# Side-chain replacements in an antibody against LSm2

We start with an antibody Fv modelled against the strands and loops of its target, the Sm domain of the probable U6 snRNA-associated Sm-like protein LSm2 from Dictyostelium discoideum. Every structure and binding effect here is computed, not measured.

The target: LFFSFYKSLVGKEITVELKNDLSITGLLQSVDQFLNIKLKDIKVNEEDKYPYMISVKNCFIRGSVVRYVHLPAED

The starting design: VH: QVQLVQSGAEVKKPGASVKVSCKGSGYNFKRHKIHWVRQAPGQRLEWIGEILPRYGLAKYNQKFKGRVTLTVDISASTAYMELSSLRSEDTAVYYCARTDVFDNEQIWGQGTLVTVSS VL: DVVMTQSPLSLPVTPGEPASISCRSSQSLLDPFGDNYLNWYLQKPGQSPQLLIYGASNRASGVPDRFSGSGSGTDFTLKISRVEAEDVGVYYCMQDFYDPDTFGQGTKVEIK

The predicted pose of the binder on its target:
């Protein structure tokens, strides 16, 4: 059920908040049944605080580290 | 239809700067990443960098990071690449290219020849 | 930087016959989801590059069936089942997994 909902967001911009307070916005490319997430074209909030994220082309996020997924704002 | 139109050819002296424009039309400019790539005569393609127009967020090939600046003007649907401290080895055709979310379609500009000669 | 190595660098072909180009990367291009970040481009004489294949094996929009890609990890192949006169030009592989994006040397396909 949750997997089907997240699959419906593929191709849309989402914001993922991780358990370490890192917030990443990007285009949802893939999600699997364990809610592991692949994001493309990412923007990291507070990127100065997380400098290693500046060089990341594609962001692979383990479902276990996700706190929240913020739904797309209507544009 | 969907297209990217680049500014015209330029001839520059060593040490000068050049700014190449890339105007997009027929699509939502702010939603699509723009890449910049160059090709020196007889050489392979070389990636310069990319910019996310929505955020003005650029990433650079570190080879050029000190000399290249990528910007956008959303209201004009135009991306810009500025290369400073030009050298003769910067003589190349410079391309802009747009990619889509799923990477299954790309649109390329026609290319801009920049010639650096003394 | 990830080094992309193409073979052959020059490929004279007879129209109607198959052609095959190989590309090897110095590092694996395979991600945790099983996707490969290997792309093929054709640059016809006097034209901008055009995308042929993305993700190692997926044809880009509008690309004819005679083009196919295969391979995974470090070894990739582009095949043209029956070369046509319009297929002449320089073919490049490109990886977009690691910064910076890098291209192979190119394979010039020409009619003999």
């Amino acid at each position: 059920l949750f997997f089907s909902f997240y699959k419906s967001l593929v191709g849309k911009e989402i914001t993922v908040e991780l358990k370490n307070d890192l917030s990443i916005t990007g285009l949802l490319q893939s999600v699997d049944q364990f809610l592991n997430i692949k994001l493309k074209d990412i923007k990291v909030n507070e990127e100065d605080k997380y400098p290693y994220m500046i060089s990341v082309k594609n962001c692979f996020i383990r479902g276990s580290v996700v706190r929240y997924v913020h739904l797309p704002a209507e544009d | 239809q969907v297209q990217l139109v680049q500014s015209g050819a330029e001839v520059k002296k060593p040490g000068a700067s050049v700014k190449v424009s890339c105007k997009g039309s027929g699509y939502n400019f702010k939603r699509h990443k723009i890449h910049w790539v160059r090709q020196a005569p007889g050489q392979r393609l070389e990636w310069i960098g990319e910019i996310l127009p929505r955020y003005g967020l650029a990433k650079y090939n570190q080879k050029f990071k000190g000399r290249v600046t990528l910007t956008v003007d959303i209201s004009a649907s135009t991306a810009y690449m500025e290369l400073s401290s030009l050298r003769s080895e910067d003589t190349a055709v410079y391309y802009c290219a747009r990619t889509d979310v799923f990477d299954n379609e790309q649109i390329w500009g026609q290319g801009t020849l920049v010639t650096v000669s003394s | 930087d990830v080094v992309m190595t193409q073979s052959p660098l020059s490929l004279p072909v007879t129209p109607g016959e198959p052609a095959s180009i190989s590309c090897r990367s110095s590092q694996s291009l395979l991600d945790p989801f099983g996707d490969n970040y290997l792309n093929w481009y054709l640059q016809k004489p006097g034209q901008s590059p055009q995308l042929l294949i993305y993700g190692a094996s997926n044809r880009a929009s509008g690309v004819p069936d005679r083009f196919s890609g295969s391979g995974s990890g470090t070894d990739f192949t582009l095949k043209i089942s029956r070369v046509e006169a319009e297929d002449v030009g320089v073919y490049y592989c490109m990886q977009d997994f690691y910064d910076p994006d890098t291209f192979g040397q190119g394979t010039k396909v020409e009619i003999k």

Numbering is sequential along each chain. The heavy chain makes salt bridges to target Glu13, Lys40, Asp41, Lys57 and Asp75, and rests its third binding loop, CDR-H3, near target Gly11. The light chain packs its first loop, CDR-L1, against target Phe60 and offers aspartates to target Lys38 and Lys57.

Each design is built on, and compared with, the best so far, which we call the template.

## Heavy-chain Phe102Met

Heavy-chain Phe102, in CDR-H3, lies against target Val10 and Gly11. With Phe102Met, the complex is predicted to hold about as before. Methionine keeps the Val10 contact, so an aromatic ring seems unnecessary here. The starting design remains our template.

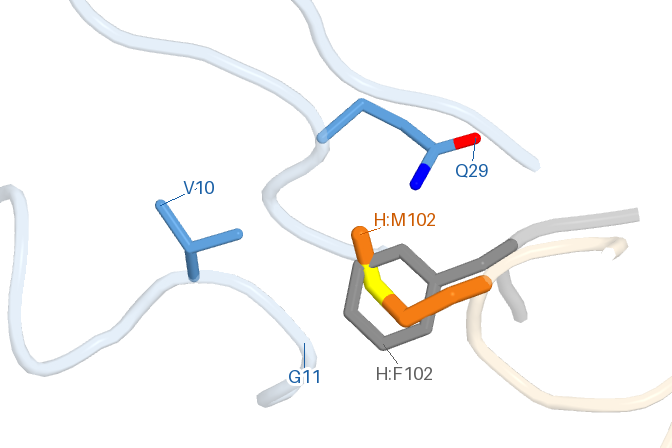
Heavy-chain Phe102Met beside target Val10, Gly11 and Gln29, with the old side chain gray, the new one orange and target residues blue. Only one of the repeated predictions is pictured each time, with dashes for its possible hydrogen bonds; some don't hold up in repeat predictions, and the text doesn't count them.

## Heavy-chain Ala58Thr and Asp100Asn

Neither Ala58 in CDR-H2 nor Asp100 in CDR-H3 touches the target consistently. The double change is roughly neutral for predicted binding. The Thr58 backbone hydrogen-bonds to target Ser55, while Asn100 finds no partner. Contacts lost elsewhere may offset the new bond.

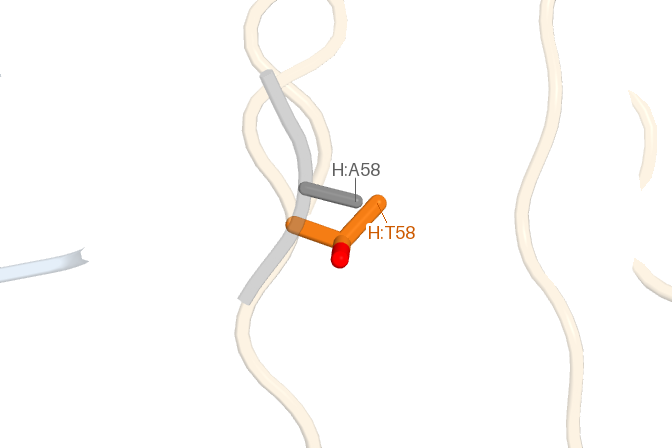
Heavy-chain Ala58Thr, with no target residue near enough to draw.

## Heavy-chain Val101Ser, Phe102Met and Glu105Asp

In CDR-H3, Val101 meets target Gly11 and Leu27, its backbone bonding to Gln29. Neighboring Phe102 covers target Val10 and Gly11, while heavy-chain Glu105 has no regular partner. The computed effect of replacing all three is essentially nil.

Serine keeps the backbone bond, methionine grazes the target, and aspartate stays free. The loop's hydrophobic packing appears to contribute little.

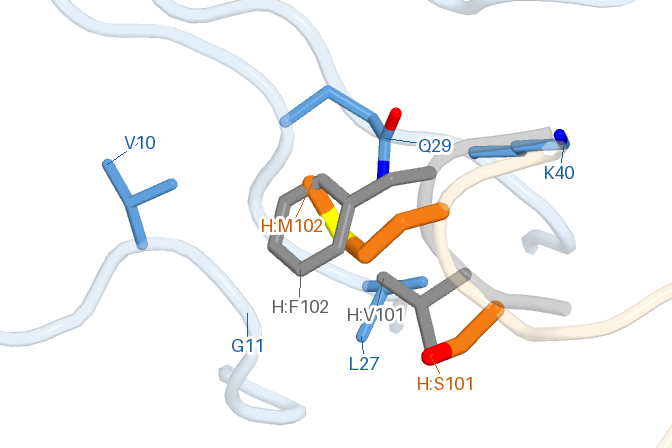
Heavy-chain Val101Ser and Phe102Met near target Val10, Gly11, Leu27, Gln29 and Lys40.

## Heavy-chain Lys33Pro and Val101Ser

Lys33, in CDR-H1, forms a salt bridge with target Asp41, and heavy-chain Val101 rests on target Gly11 and Leu27. These replacements are predicted to make the antibody bind far worse.

No reliable pose emerges, so we have no contacts to inspect. Proline removes a charge and restricts the backbone, but we cannot pin the loss on either replacement.

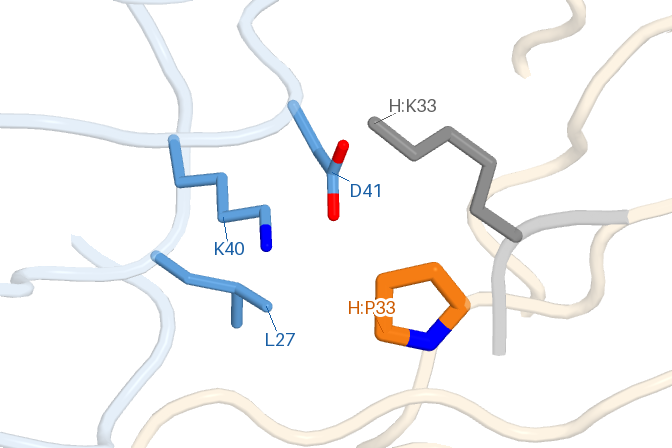
Heavy-chain Lys33Pro with target Leu27, Lys40 and Asp41.

## Heavy-chain Phe102Met and light-chain Asp99Leu

Now Phe102Met, beside target Val10 and Gly11, joins a replacement of CDR-L3 Asp99, which pairs with target Lys57. Predicted engagement of the target intensifies slightly, and this design becomes the template.

Methionine retains target Val10, while leucine lies against target Ser55 and Lys57. Since Phe102Met alone is neutral, leucine probably makes the difference: lysine has a long hydrocarbon stem that a nonpolar neighbor can cover.

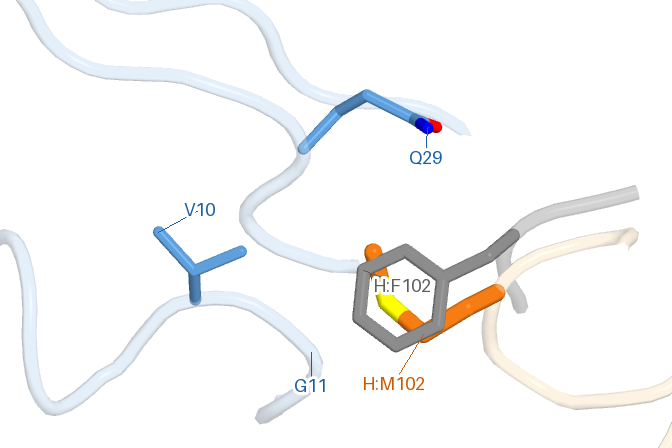
Heavy-chain Phe102Met near target Val10, Gly11 and Gln29.

## Heavy-chain Arg31Lys and Met102Ile

In this template, Arg31 of CDR-H1 brushes target Gly11, and heavy-chain Met102 touches target Val10. If tested, this pair is expected to come out level with the template.

Lysine grazes target Glu74, isoleucine settles on target Gly11, and heavy-chain Asp103 loses its bridge to target Lys40. Position 102 seems to accept several hydrophobic shapes.

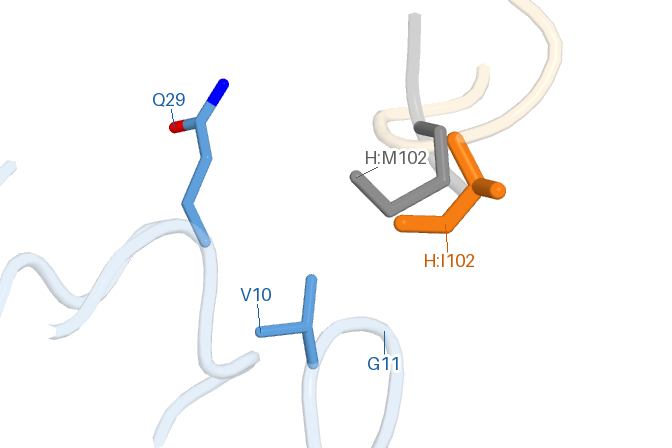
Heavy-chain Met102Ile near target Val10, Gly11 and Gln29.

## Heavy-chain Val101Ser and light-chain Leu99Asp

Heavy-chain Val101 contacts target Gly11, and light-chain Leu99 contacts target Ser55 and Lys57. After both replacements, the modelled complex is about as strong as before.

The serine backbone bonds to target Gln29, and aspartate restores the Lys57 salt bridge. Leucine's advantage over aspartate therefore looks small or dependent on context.

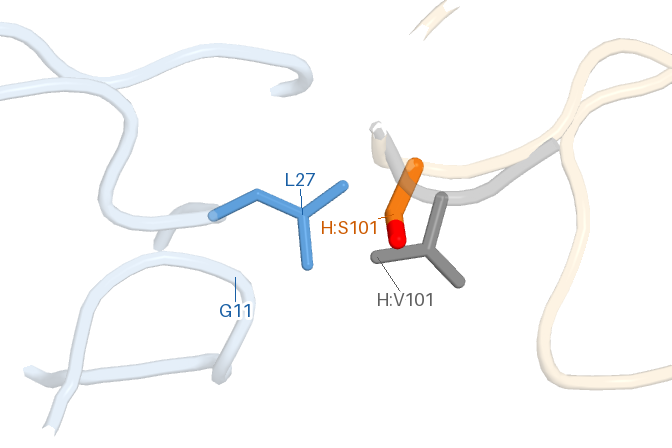
Heavy-chain Val101Ser beside target Gly11 and Leu27.

## Heavy-chain Leu57Pro and Val101Pro

Here prolines replace CDR-H2 Leu57, which leans on target Lys43, and CDR-H3 Val101, beside target Gly11. The change hurts predicted binding.

Heavy-chain Pro57 has no lasting contact, Pro101 only skims the target, and heavy-chain Leu52 leaves target Asp41. A disturbed CDR-H2 is plausible, though this pair does not separate the two prolines.

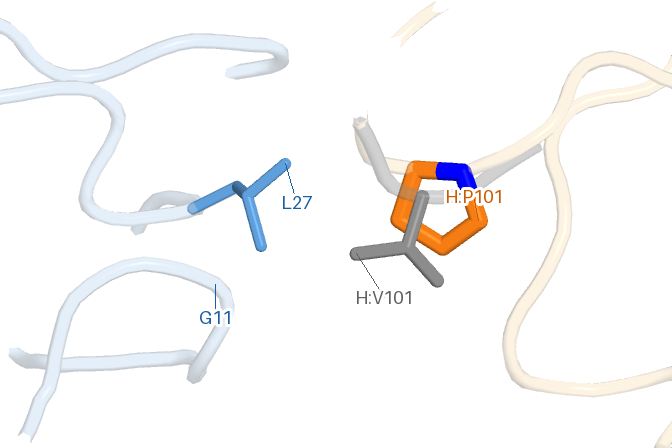
Heavy-chain Val101Pro beside target Gly11 and Leu27.

## Heavy-chain Arg31Lys, Lys33Pro and Val101Ser

Heavy-chain Arg31 and Val101 both sit by target Gly11, while heavy-chain Lys33 bridges to target Asp41. The computed effect on binding is negligible.

The new lysine stays free, proline rests on Asp41, and the serine backbone bonds to target Gln29 and Lys40. Recall that two of these replacements fare very badly together in the starting design. The surrounding sequence apparently matters, although the contacts do not show why.

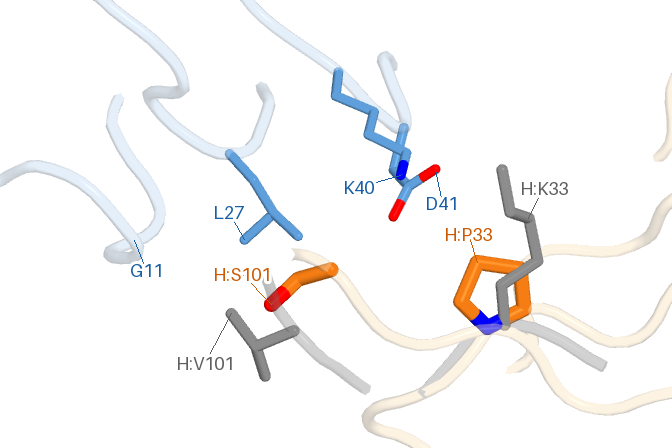
Heavy-chain Val101Ser and Lys33Pro with target Gly11, Leu27, Lys40 and Asp41.

## Heavy-chain Leu52Lys and Arg54Tyr

In CDR-H2, Leu52 touches target Asp41, and Arg54 pairs with target Glu13. Replacing both makes the antibody bind worse in the prediction.

Yet the new contacts look attractive: lysine bridges to Glu13 and bonds to the Asp41 backbone, and tyrosine bonds to target Glu74. The cost may lie nearby, where heavy-chain Tyr55 leaves target Lys43 and heavy-chain Lys59 loses its bonds to the target backbone.

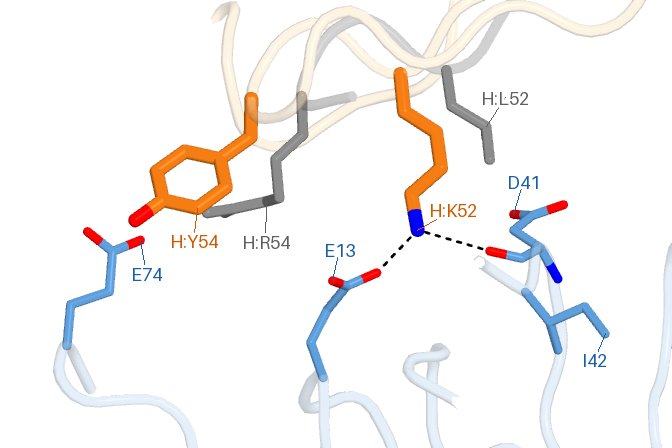
Heavy-chain Leu52Lys and Arg54Tyr with target Glu13, Asp41, Ile42 and Glu74.

## Heavy-chain Val101Pro

This time proline alone replaces the CDR-H3 valine next to target Gly11. Modelled engagement grows slightly stronger, and we carry Val101Pro into the template.

Proline only brushes target Leu27, Gln29 and Lys40, so contacts hardly explain the gain; perhaps it steadies the loop. The result also points to heavy-chain Leu57Pro as the likely liability in the earlier pair.

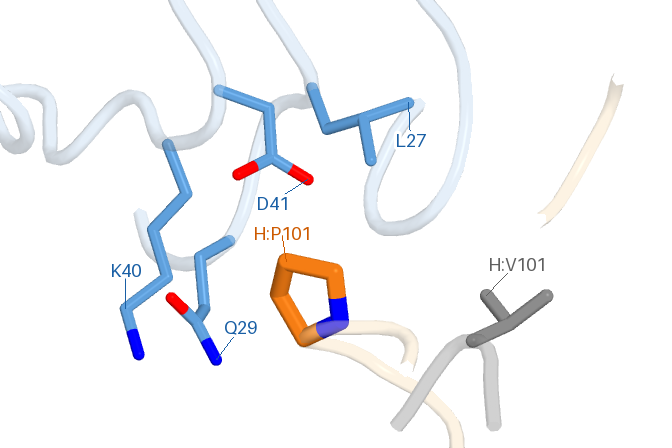
Heavy-chain Val101Pro, with the old binder laid onto the new pose, near target Leu27, Gln29, Lys40 and Asp41.

## Heavy-chain Arg54His and Lys59Leu, light-chain Phe33Asp

Heavy-chain Arg54 bridges to target Glu13, and heavy-chain Lys59 bonds to the backbone of target Ile54. Phe33, in CDR-L1, nestles among target Ser30, Val31, Asn36, Ile37, Lys38 and Phe60. If tested, this design is expected to fall far behind the template.

Its pose is too uncertain to read. Putting a small charged group where a ring packs so broadly is probably costly, but any of the three replacements could contribute.

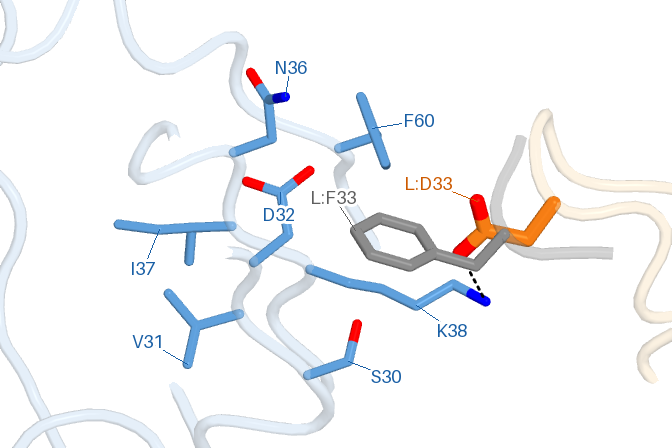
Light-chain Phe33Asp with target Ser30, Val31, Asp32, Asn36, Ile37, Lys38 and Phe60.

## Heavy-chain Lys33Pro

Now we isolate Lys33Pro, replacing the heavy-chain lysine that pairs with target Asp41. The complex is predicted to stay about as stable.

Proline scarcely reaches Asp41, and heavy-chain Glu50 loses its bridge to target Lys57, while heavy-chain Arg31 picks up target Asp75. The lysine's salt bridge seems dispensable in this template.

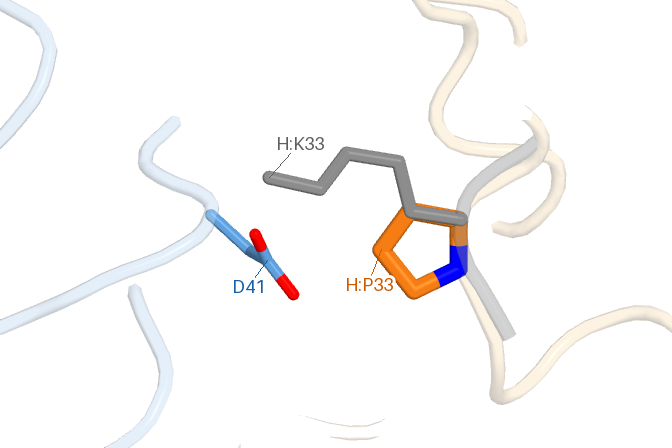
Heavy-chain Lys33Pro beside target Asp41.

## Heavy-chain Glu50Trp and Pro101Val, light-chain Phe33Tyr

Glu50, in CDR-H2, pairs with target Lys57 but sits near the like charge of target Asp41. Heavy-chain Pro101 skims the surface, and light-chain Phe33 fills its broad patch. The triple change greatly hurts predicted binding.

Tryptophan lies on target Asp41 and Ile42, valine on target Leu27 and Gln29, and tyrosine keeps only target Lys38 and Phe60. Restoring valine should cost little, so we suspect tryptophan's bulk, tyrosine's added hydroxyl, or both.

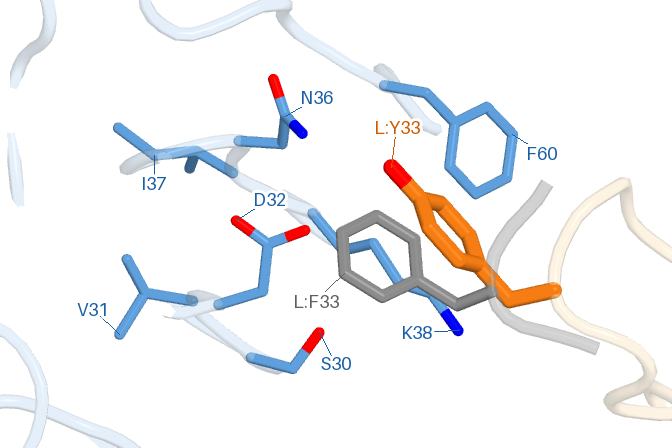
Light-chain Phe33Tyr with target Ser30, Val31, Asp32, Asn36, Ile37, Lys38 and Phe60.

## Heavy-chain His32Ala and Lys33Pro

In CDR-H1, His32 has no consistent partner, and Lys33 bridges to target Asp41. The predicted effect of replacing them is close to nil. Alanine stays clear of the target while proline touches Asp41, suggesting that neither original side chain is essential here.

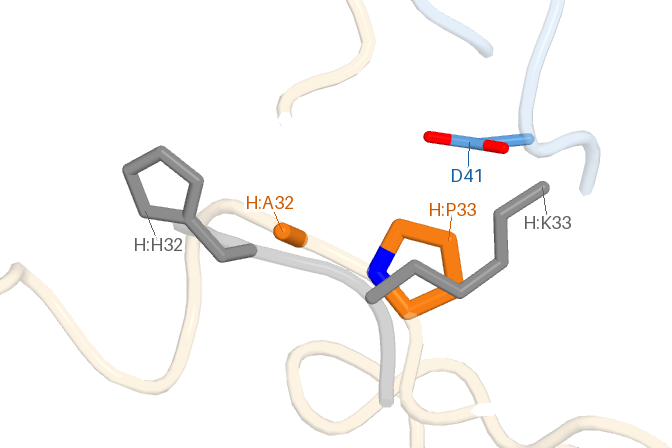
Heavy-chain Lys33Pro and His32Ala with target Asp41.

## Heavy-chain Pro101Ser

Heavy-chain Pro101 lightly touches target Leu27, Gln29 and Lys40. With serine there, the antibody is predicted to bind much the same. Serine rests against Lys40 and bonds to it through the backbone, perhaps balancing the loss of proline's rigidity. The template keeps proline.

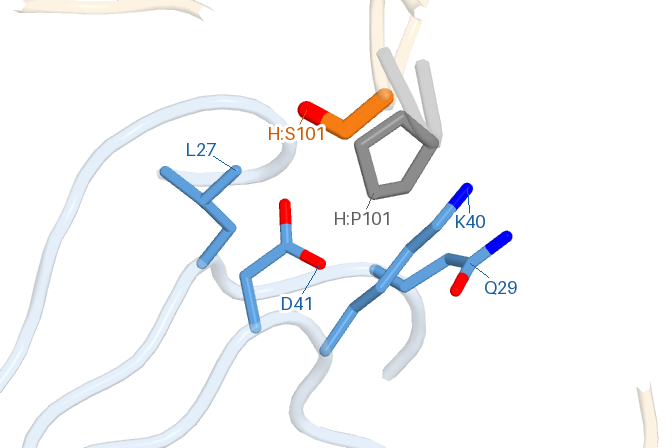
Heavy-chain Pro101Ser near target Leu27, Gln29, Lys40 and Asp41.

## Heavy-chain Arg54Tyr and light-chain Pro32Trp

Heavy-chain Arg54 pairs with target Glu13, and Pro32 of CDR-L1 sits against target Phe60. Predicted engagement by this variant wanes sharply, leaving no trustworthy pose.

Tryptophan may crowd the Phe60 patch or reshape the loop. However, Arg54Tyr also appears in an earlier losing design, so it may share the responsibility.

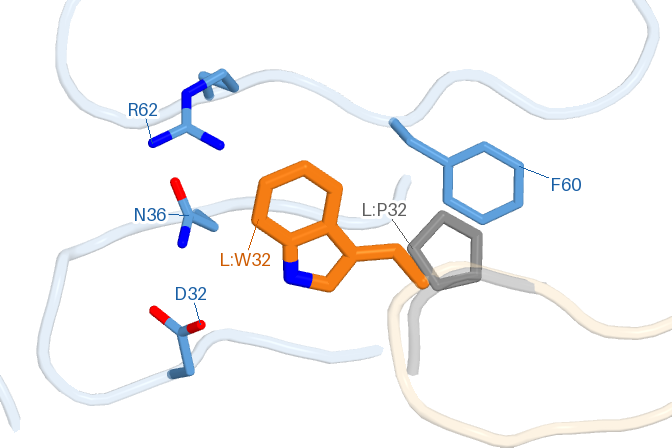
Light-chain Pro32Trp with target Asp32, Asn36, Phe60 and Arg62.

## Heavy-chain Arg31Lys, Pro101Ser and Asn104Tyr

Heavy-chain Arg31 and Asn104 lack stable contacts in this template, while Pro101 grazes target Leu27, Gln29 and Lys40. If tested, this design is expected to come out ahead, and all three replacements enter the template.

Lysine remains free, serine hydrogen-bonds to target Lys40 and Asp41, and tyrosine just reaches Lys40. Serine alone is neutral, so tyrosine may help position CDR-H3, but no design isolates its contribution.

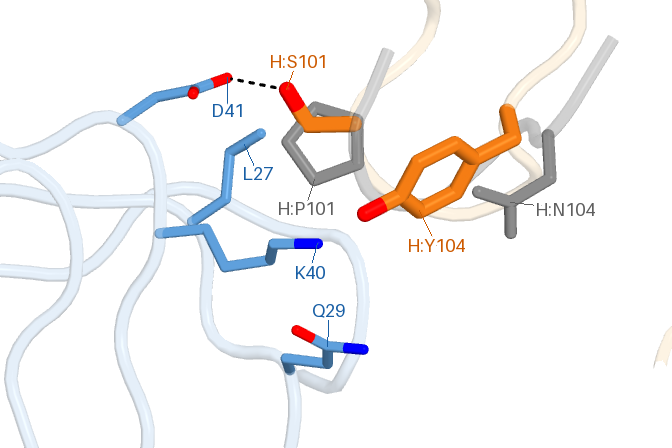
Heavy-chain Pro101Ser and Asn104Tyr near target Leu27, Gln29, Lys40 and Asp41.

## Heavy-chain Arg54Asn and light-chain Leu99Tyr

Heavy-chain Arg54 now only brushes target Glu13, and light-chain Leu99 lies against target Ser55 and Lys57. Owing to these replacements, the modelled complex strengthens, and we keep both.

Asparagine makes no lasting contact, while tyrosine lies along Lys57. Elsewhere, heavy-chain Tyr55 settles onto target Glu13, and the light-chain Phe97 backbone bonds to target Asn58. A ring may suit the lysine stem, and a shorter residue may give Tyr55 room, but we cannot divide the credit.

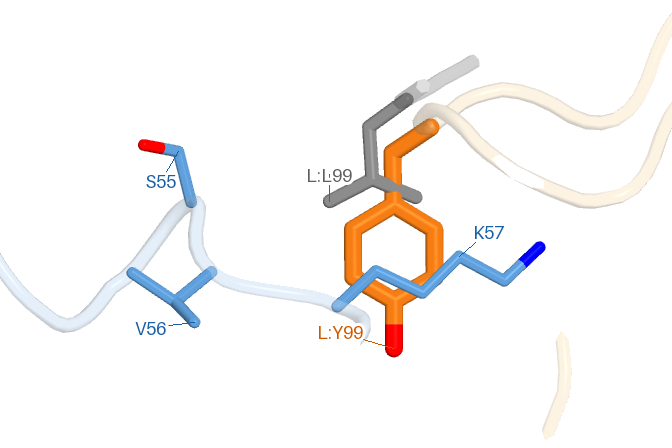
Light-chain Leu99Tyr beside target Ser55, Val56 and Lys57.

## What this target wants

That last design is the best of the series, with predicted binding far better than the start and a moderately confident interface. It carries heavy-chain Arg31Lys, Arg54Asn, Val101Ser, Phe102Met and Asn104Tyr, plus light-chain Asp99Tyr.

Its sequence: VH: QVQLVQSGAEVKKPGASVKVSCKGSGYNFKKHKIHWVRQAPGQRLEWIGEILPNYGLAKYNQKFKGRVTLTVDISASTAYMELSSLRSEDTAVYYCARTDSMDYEQIWGQGTLVTVSS VL: DVVMTQSPLSLPVTPGEPASISCRSSQSLLDPFGDNYLNWYLQKPGQSPQLLIYGASNRASGVPDRFSGSGSGTDFTLKISRVEAEDVGVYYCMQDFYYPDTFGQGTKVEIK

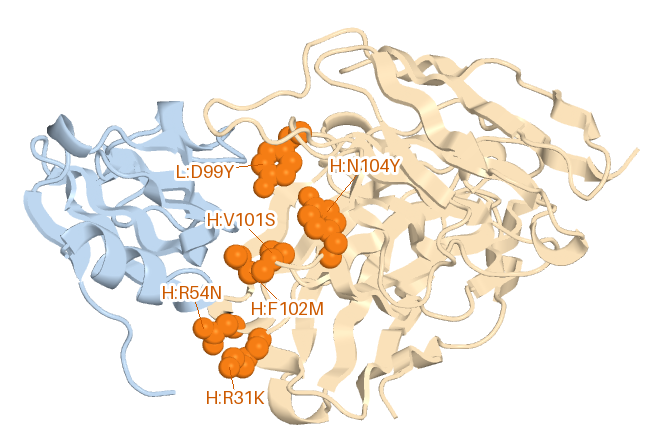
The whole final complex, with the target pale blue, the binder pale orange and side chains that differ from the start as orange spheres.

On the light chain, the predictions favor Pro32, Phe33 and Phe97 packed around target Phe60, with Asp31, Asp35 and Tyr37 as polar partners for target Lys38. Target Lys57 appears best served by both charge and packing, from light-chain Asp101 and a leucine or tyrosine at light-chain position 99.

On the heavy chain, they favor keeping Leu52 against target Asp41, and Tyr55 and Leu57 against target Lys43. CDR-H3 is more forgiving: position 102 takes several hydrophobic residues, and position 101 takes valine, proline or serine, with the best design combining a hydrogen-bonding Ser101 with Tyr104. Heavy-chain Lys33 is often replaceable, though not in every background.

The predictions caution against polar replacements of light-chain Phe33, tryptophan at light-chain 32 or heavy-chain 50, proline at heavy-chain 57, and lysine at heavy-chain 52 with tyrosine at 54, although each warning comes from combined replacements. Overall, they favor preserving close packing over simply adding salt bridges.